# Changing a nanobody against a DUF1579 protein

The target is a DUF1579 domain-containing protein from Chloroflexota.

Target sequence, possibly a single domain: MSTAEKHAALFAGRWVGETQGYDAPAHIWEITQNGPNLAIDTRWEGESRSMRLHATALADEPAIMLGETKAVLVGAQHFVIRGWDTNDTRGGVGPHYDVVFARPGLAELQSAAMWEAFNAANPLADE

Starting nanobody, numbered sequentially along the chain: QVQLQESGGGLVQPGGSLRLSCAASGTILEYSIMGWYRQAPGKERELVASIVDEDTTVYAESVEGRFTISRDNVKNTLYLQMNSLKPEDTAMYYCRDAFSDSWGQGTQVTVSS

All structures and outcomes here are computed predictions, and real binding may differ.

## Trial 1: Val58Ile, Asp101Asn

Q: What happens when the binder's CDR2 gains a methyl group and CDR3 loses a charge?

A: The modelled interaction gets stronger, making this the current lead. Val58 lies against Lys6 and His7 on a target helix; the longer Ile58 trades His7 for Leu10, a plausible hydrophobic match. Asn101 grazes target Asn122, where Asp101 has no steady contact. Either change could be responsible.

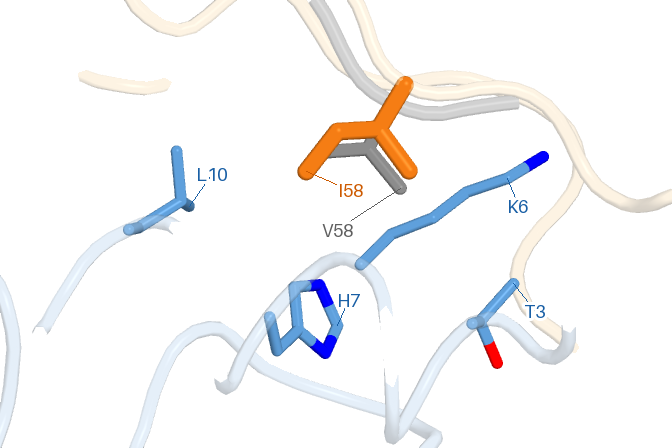
Val58Ile near target Lys6, His7 and Leu10, with the old side chain gray, the new orange and target residues blue. Only one of the repeated predictions is pictured each time, with dashes for its possible hydrogen bonds; some don't hold up in repeat predictions, and the text doesn't count them.

## Trial 2: Leu29Pro, Ile33Glu, Arg96Gly, Phe99Ile

Q: How do these changes across CDR1 and CDR3 fare?

A: They are predicted to be very damaging, leaving no reliable binding position. Glu33 puts charge where Ile33 meets nonpolar target Pro62, Leu73 and Gly75, a likely mismatch. Gly96 cannot keep Arg96's salt bridge to target Glu61, and Ile99 removes a ring that covers target Met114, Ala117 and Phe118.

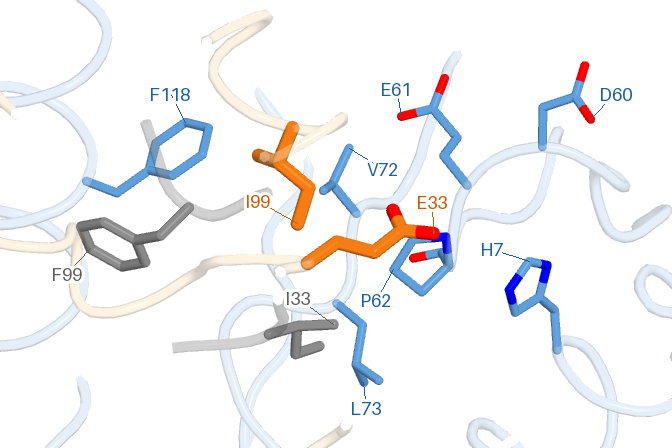
Phe99Ile and Ile33Glu, laid onto the earlier pose, near target Pro62, Leu73 and Phe118.

## Trial 3: Ile33Val, Ala98Asn, Phe99Lys, Ser100Thr

Q: What about a smaller residue 33 with a more polar CDR3?

A: This is predicted to be advantageous and becomes the current lead. Val33 gives up target Pro62 but lies along the strand at Leu73 to Gly75, forming a backbone-to-backbone hydrogen bond with Val74. Asn98 bonds to target Leu73's backbone, where Ala98 has no steady contact.

Lys99 covers less than Phe99, yet keeps target Met114 and Ala117 and bonds backbone to backbone with Phe118. Thr100 stays peripheral, and Asn101 now bonds to target Asn122. These gains may outweigh the hydrogen bonds lost from binder Tyr37, Tyr59 and Glu61.

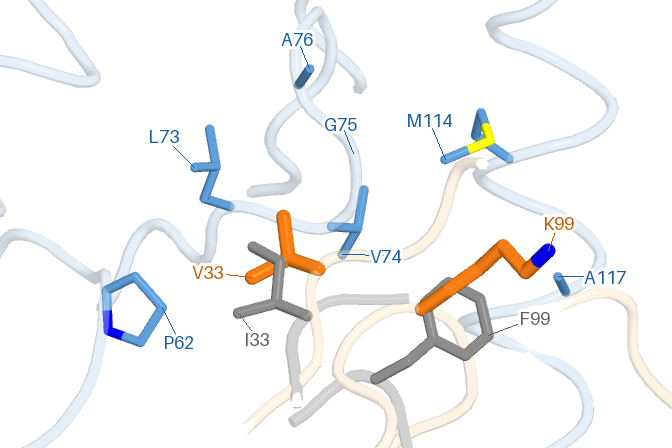
Phe99Lys and Ile33Val near target Leu73, Val74, Met114 and Ala117.

## Trial 4: Ser32Lys, Asp53Trp, Asn98Trp, Thr100Leu

Q: What does extra bulk in all three CDRs do?

A: The modelled interaction gets much weaker, and placement becomes uncertain. Trp98 removes the amide that bonds to target Leu73, while Trp53 puts a large ring where Asp53 touches target Ala76. Crowding is possible, though no single change is isolated.

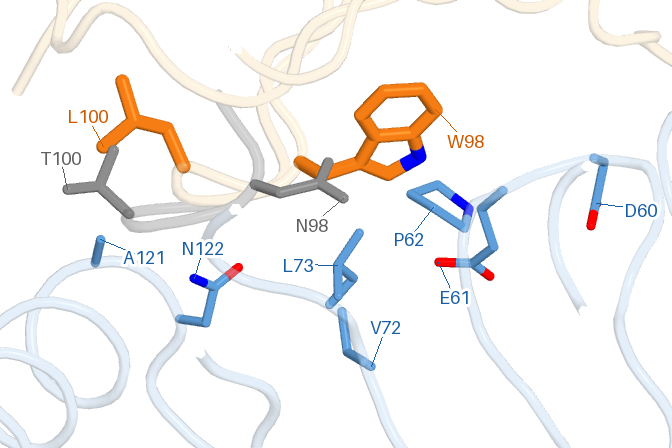
Asn98Trp and Thr100Leu near target Val72, Leu73 and Ala121.

## Trial 5: Tyr31Leu, Thr56Ile

Q: How do aliphatic replacements in CDR1 and CDR2 compare with the current lead?

A: The pair is predicted to be damaging. Like Tyr31, Leu31 only skims target Val74 and Gly75, while residue 56 brushes target Leu10 before and after. Binder Lys99 even gains target Val74, so the contacts do not explain the decline.

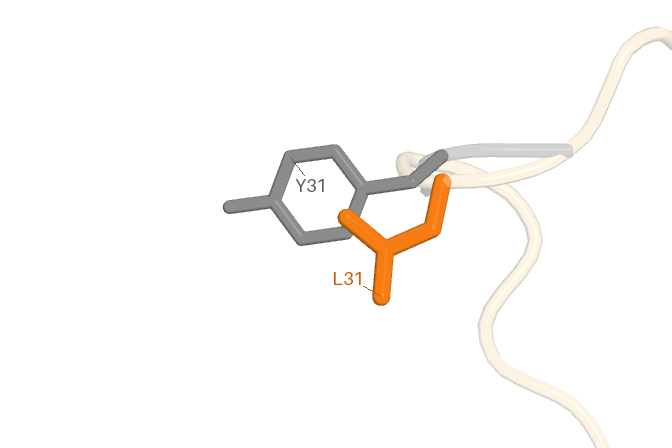
Tyr31Leu, with no target residue close enough to draw.

## Trial 6: Val33Pro, Thr56Arg, Tyr59Lys, Asn98Met

Q: What follows from a proline, a methionine and added positive charge?

A: Severe damage is predicted, with no dependable docking. Proline lacks a backbone NH, which could disrupt residue 33's pairing with target Val74. Met98 cannot reproduce the amide's bond to target Leu73, and the new charges sit near target Lys6 and Leu10.

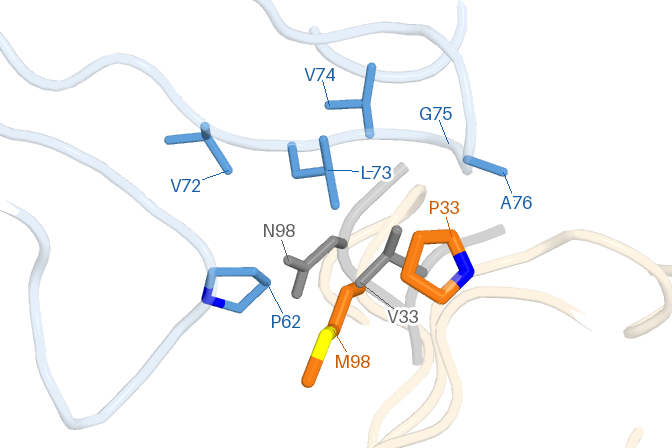
Val33Pro and Asn98Met near target Leu73, Val74 and Gly75.

## Trial 7: Tyr31Glu, Val33Ile, Tyr59Phe, Asn101Ser

Q: What if isoleucine returns to position 33 in new company?

A: The modelled interaction gets far weaker. Ile33 regains target Pro62 but loses the backbone bond to Val74, Ser101 drops the bond to target Asn122, and Glu31 stays marginal. Binder Val52, Ile58 and Lys99 also shed contacts. New bonds from binder Phe59's backbone to target Lys6, and binder Tyr37 to target Asp60, apparently cannot compensate.

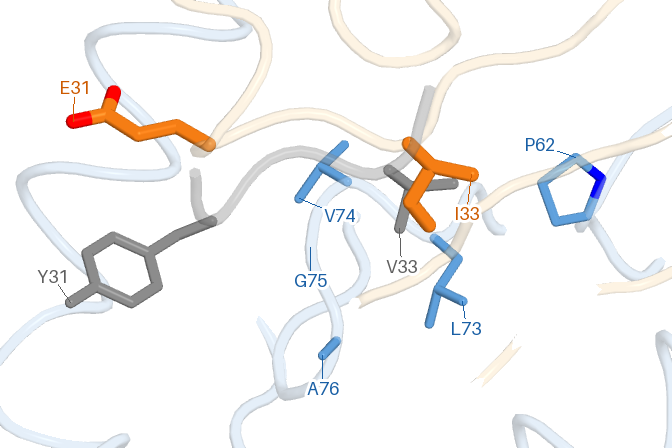
Val33Ile and Tyr31Glu near target Pro62, Leu73 and Val74.

## Trial 8: Tyr31Phe, Ser32Arg, Ser50Thr, Arg96Tyr

Q: What results when CDR1 gains an arginine and CDR3 loses one?

A: The set is predicted to be highly damaging, and the binder has no clear placement. Tyr96 cannot form the salt bridge to target Glu61, and Arg32 adds bulk and charge beside target Val74. Positions 31 and 50 touch only lightly beforehand; the cause is unresolved.

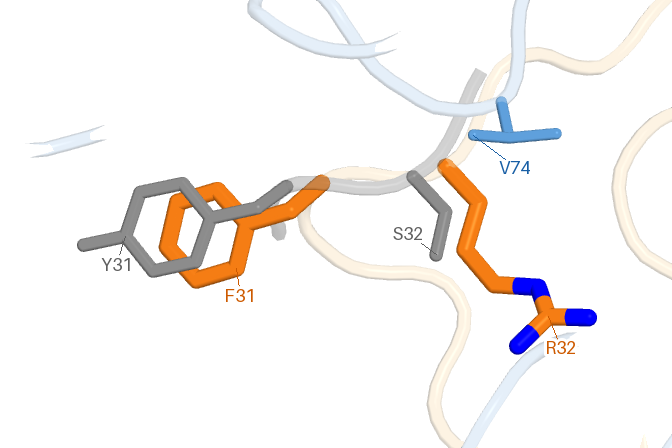
Tyr31Phe and Ser32Arg near target Val74.

## Trial 9: Val33Gln, Val52Thr, Arg96His, Thr100Ala

Q: How does the binder respond when these changes include turning valines polar?

A: A much weaker interaction is modelled, without a trustworthy arrangement. Val33 and Val52 both rest on target Leu73, and Val52 also meets Leu10 and Ala76. Polar groups probably suit this greasy surface poorly, although the other changes may contribute.

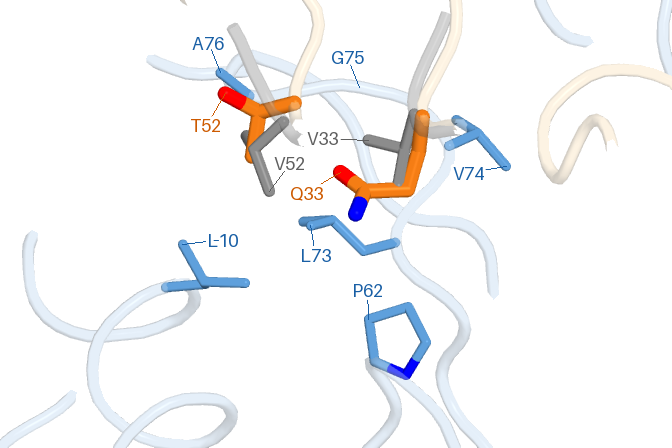
Val33Gln and Val52Thr near target Leu10, Leu73 and Ala76.

## Trial 10: Val52Pro, Asp53Leu, Asn98Tyr, Lys99Arg

Q: What comes of changing neighbouring pairs in CDR2 and CDR3?

A: Heavy damage is predicted, and the binding position is unsettled. Pro52 may distort the stretch facing target Leu73 and Ala76. Tyr98 removes the amide bonded to target Leu73, and Arg99 keeps its charge but brings a broader tip toward target Met114.

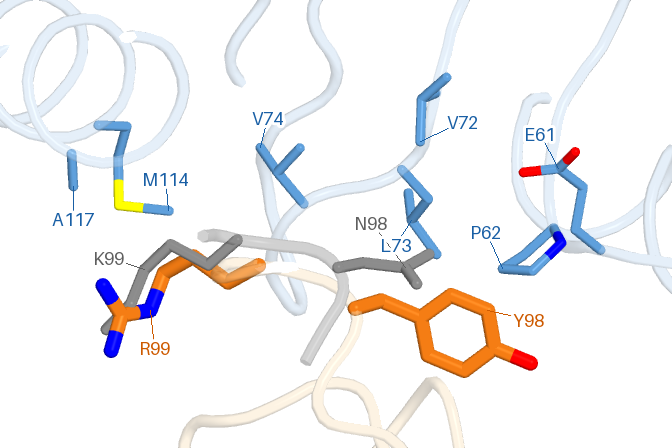
Lys99Arg and Asn98Tyr near target Leu73, Val74 and Met114.

## Trial 11: Tyr31Gln, Val33Leu, Ser50Tyr, Asp53Phe

Q: What is the effect of reworking CDR1 while adding rings to CDR2?

A: The modelled interaction gets markedly weaker, with no credible docking. Tyr50 replaces a small residue near target His7 and Pro62, and Phe53 enlarges the one beside target Ala76. Together with Leu33, they may overfill the interface.

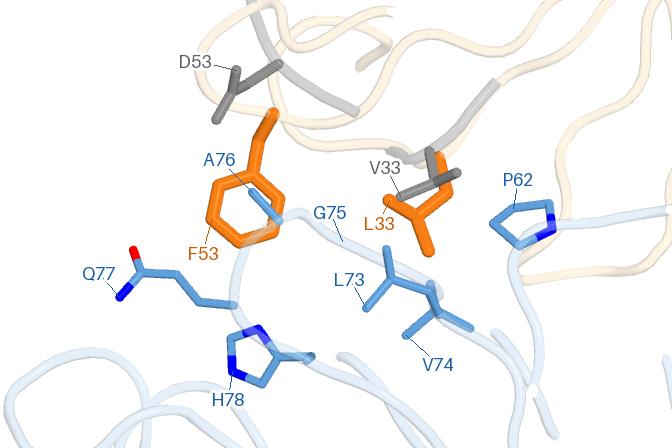
Val33Leu and Asp53Phe, laid onto the earlier pose, near target Leu73, Val74 and Ala76.

## Trial 12: Val33Ile, Asp53Ala, Ile58Leu, Asn101Ile

Q: How does a wholly aliphatic set of replacements fare?

A: It is predicted to be very damaging, leaving the complex poorly defined. Ile101 cannot hydrogen bond through its side chain to target Asn122, Ala53 removes a charge beside target Ala76, and Leu58 shifts the branching against the target's Leu10 helix. Ile33 occurs in earlier leads, so it is unlikely to explain this alone.

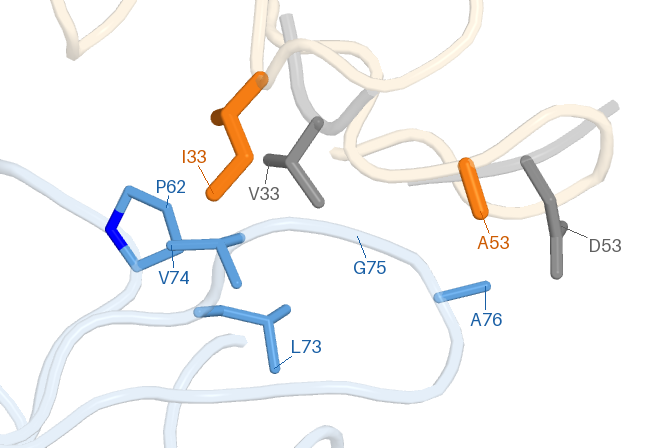
Val33Ile and Asp53Ala near target Leu73, Val74 and Ala76.

## Trial 13: Val33Leu, Asn101Ser

Q: What if residue 33 grows and residue 101 shrinks?

A: The modelled interaction gets weaker. Leu33 keeps the backbone bond to target Val74 but trades Gly75 for Pro62, and binder Val52 loses target Leu73. Ser101 still bonds to target Asn122, with less packing. A looser fit around target Leu73 may be responsible.

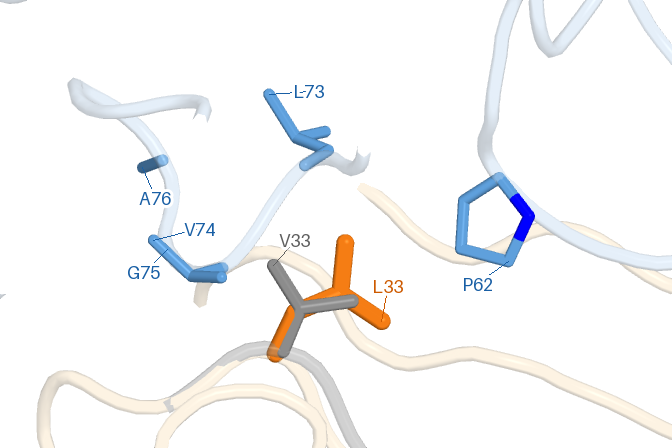
Val33Leu near target Pro62, Leu73, Val74 and Gly75.

## Trial 14: Tyr31Leu, Ser50Val, Asp55Glu, Arg96Lys

Q: What do new aliphatic residues and charge-preserving swaps bring?

A: The combination is predicted to be advantageous and becomes the current lead. Val50 settles against target Pro62, which Ser50 only grazes, a plausible hydrophobic gain. Leu31 remains peripheral and Glu55 makes no steady contact. Lys96 gives up the salt bridge to target Glu61, and Asn101 its bond to target Asn122, so neither seems essential. Tyr31Leu also appears in trial 5's weaker variant, leaving its own effect unclear.

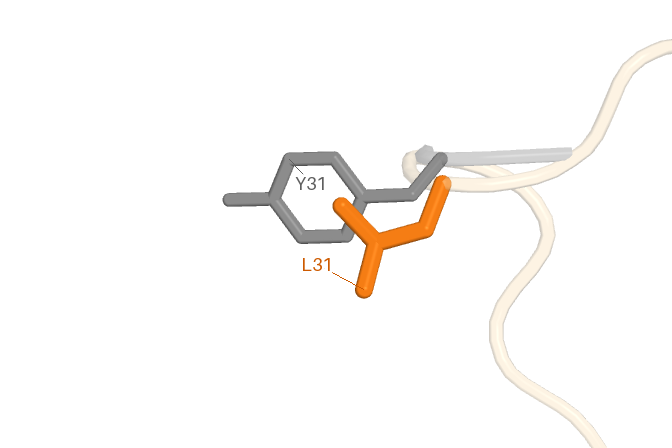
Tyr31Leu, with no target residue near enough to show.

## Trial 15: Leu31Thr, Val33Tyr, Asn98Arg, Thr100Leu

Q: What happens when these changes enlarge both residues 33 and 98?

A: A large loss is predicted, with no convincing placement. Val33 and Asn98 both fit closely against the target strand spanning Val72 to Gly75. Tyrosine and arginine may be too large to preserve those hydrogen bonds. Positions 31 and 100 make only glancing contacts beforehand.

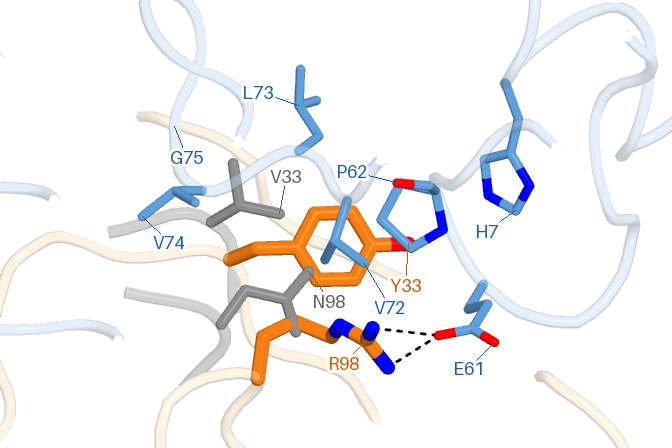
Asn98Arg and Val33Tyr near target Val72, Leu73 and Val74.

## Trial 16: Asn98Ala, Lys99Phe, Thr100Tyr, Asn101Asp

Q: What if CDR3 largely reverts to its starting sequence, with a tyrosine added?

A: The modelled interaction gets much weaker. Ala98 loses the bond to target Leu73 and only skims the strand. Phe99 covers more surface, but its backbone bonds to target Asn122 instead of Phe118. Tyr100 gains target Ala121, while Asp101 leaves target Phe118. Extra aromatic contact apparently fails to replace the lost anchoring.

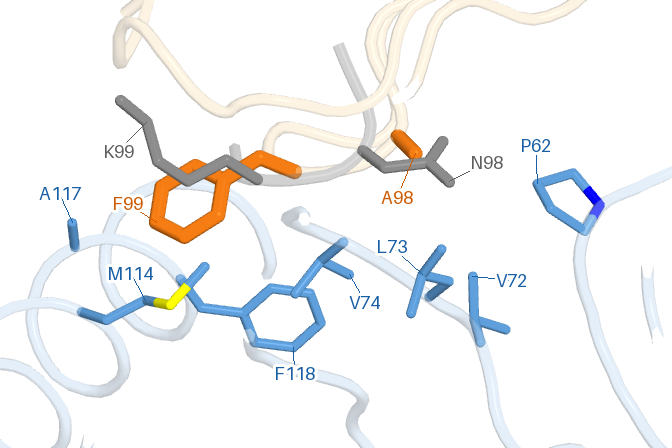
Lys99Phe and Asn98Ala near target Leu73, Val74, Met114 and Phe118.

## What this target wants

The best design comes from trial 14 and carries forward the changes of trials 1 and 3, with a far stronger predicted interaction than the start.

Final sequence: QVQLQESGGGLVQPGGSLRLSCAASGTILELSVMGWYRQAPGKERELVAVIVDEETTIYAESVEGRFTISRDNVKNTLYLQMNSLKPEDTAMYYCKDNKTNSWGQGTQVTVSS

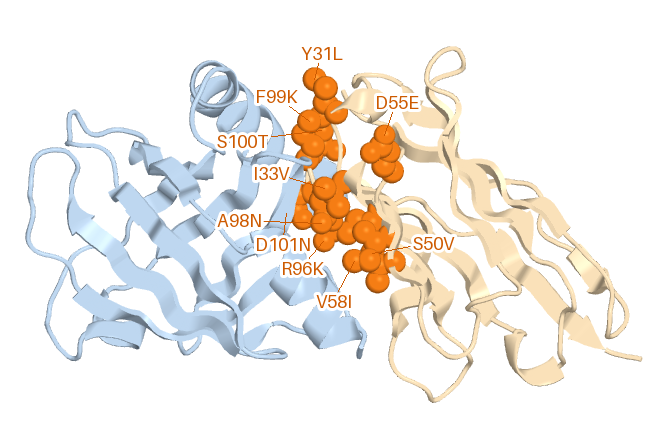
The final complex, with the target pale blue, the binder pale orange and side chains that differ from the start as orange spheres.

The predictions favor a binder that hydrogen bonds to the backbone of the target strand at Leu73 and Val74. Compact Val33 and the small amide of Asn98 do this. Every variant replacing either fares worse, though always alongside other changes.

Around that anchor, they favor modest hydrophobic side chains: binder Val50 on target Pro62, Val52 on target Leu10, Leu73 and Ala76, and Ile58 along the target's Lys6 to Leu10 helix. Binder Asp53 touches target Ala76, and framework Glu64 pairs its charge with target Lys6. On the other helix, binder Lys99 lays its long side chain against target Met114 and Ala117 and bonds through its backbone to Phe118, which binder Asn101 also touches.

The predictions disfavor combinations that put polar groups or proline at binder positions 33 and 52, or large side chains at 33, 50, 53 and 98. Close fit and backbone hydrogen bonds appear to matter more than added bulk or a salt bridge to target Glu61.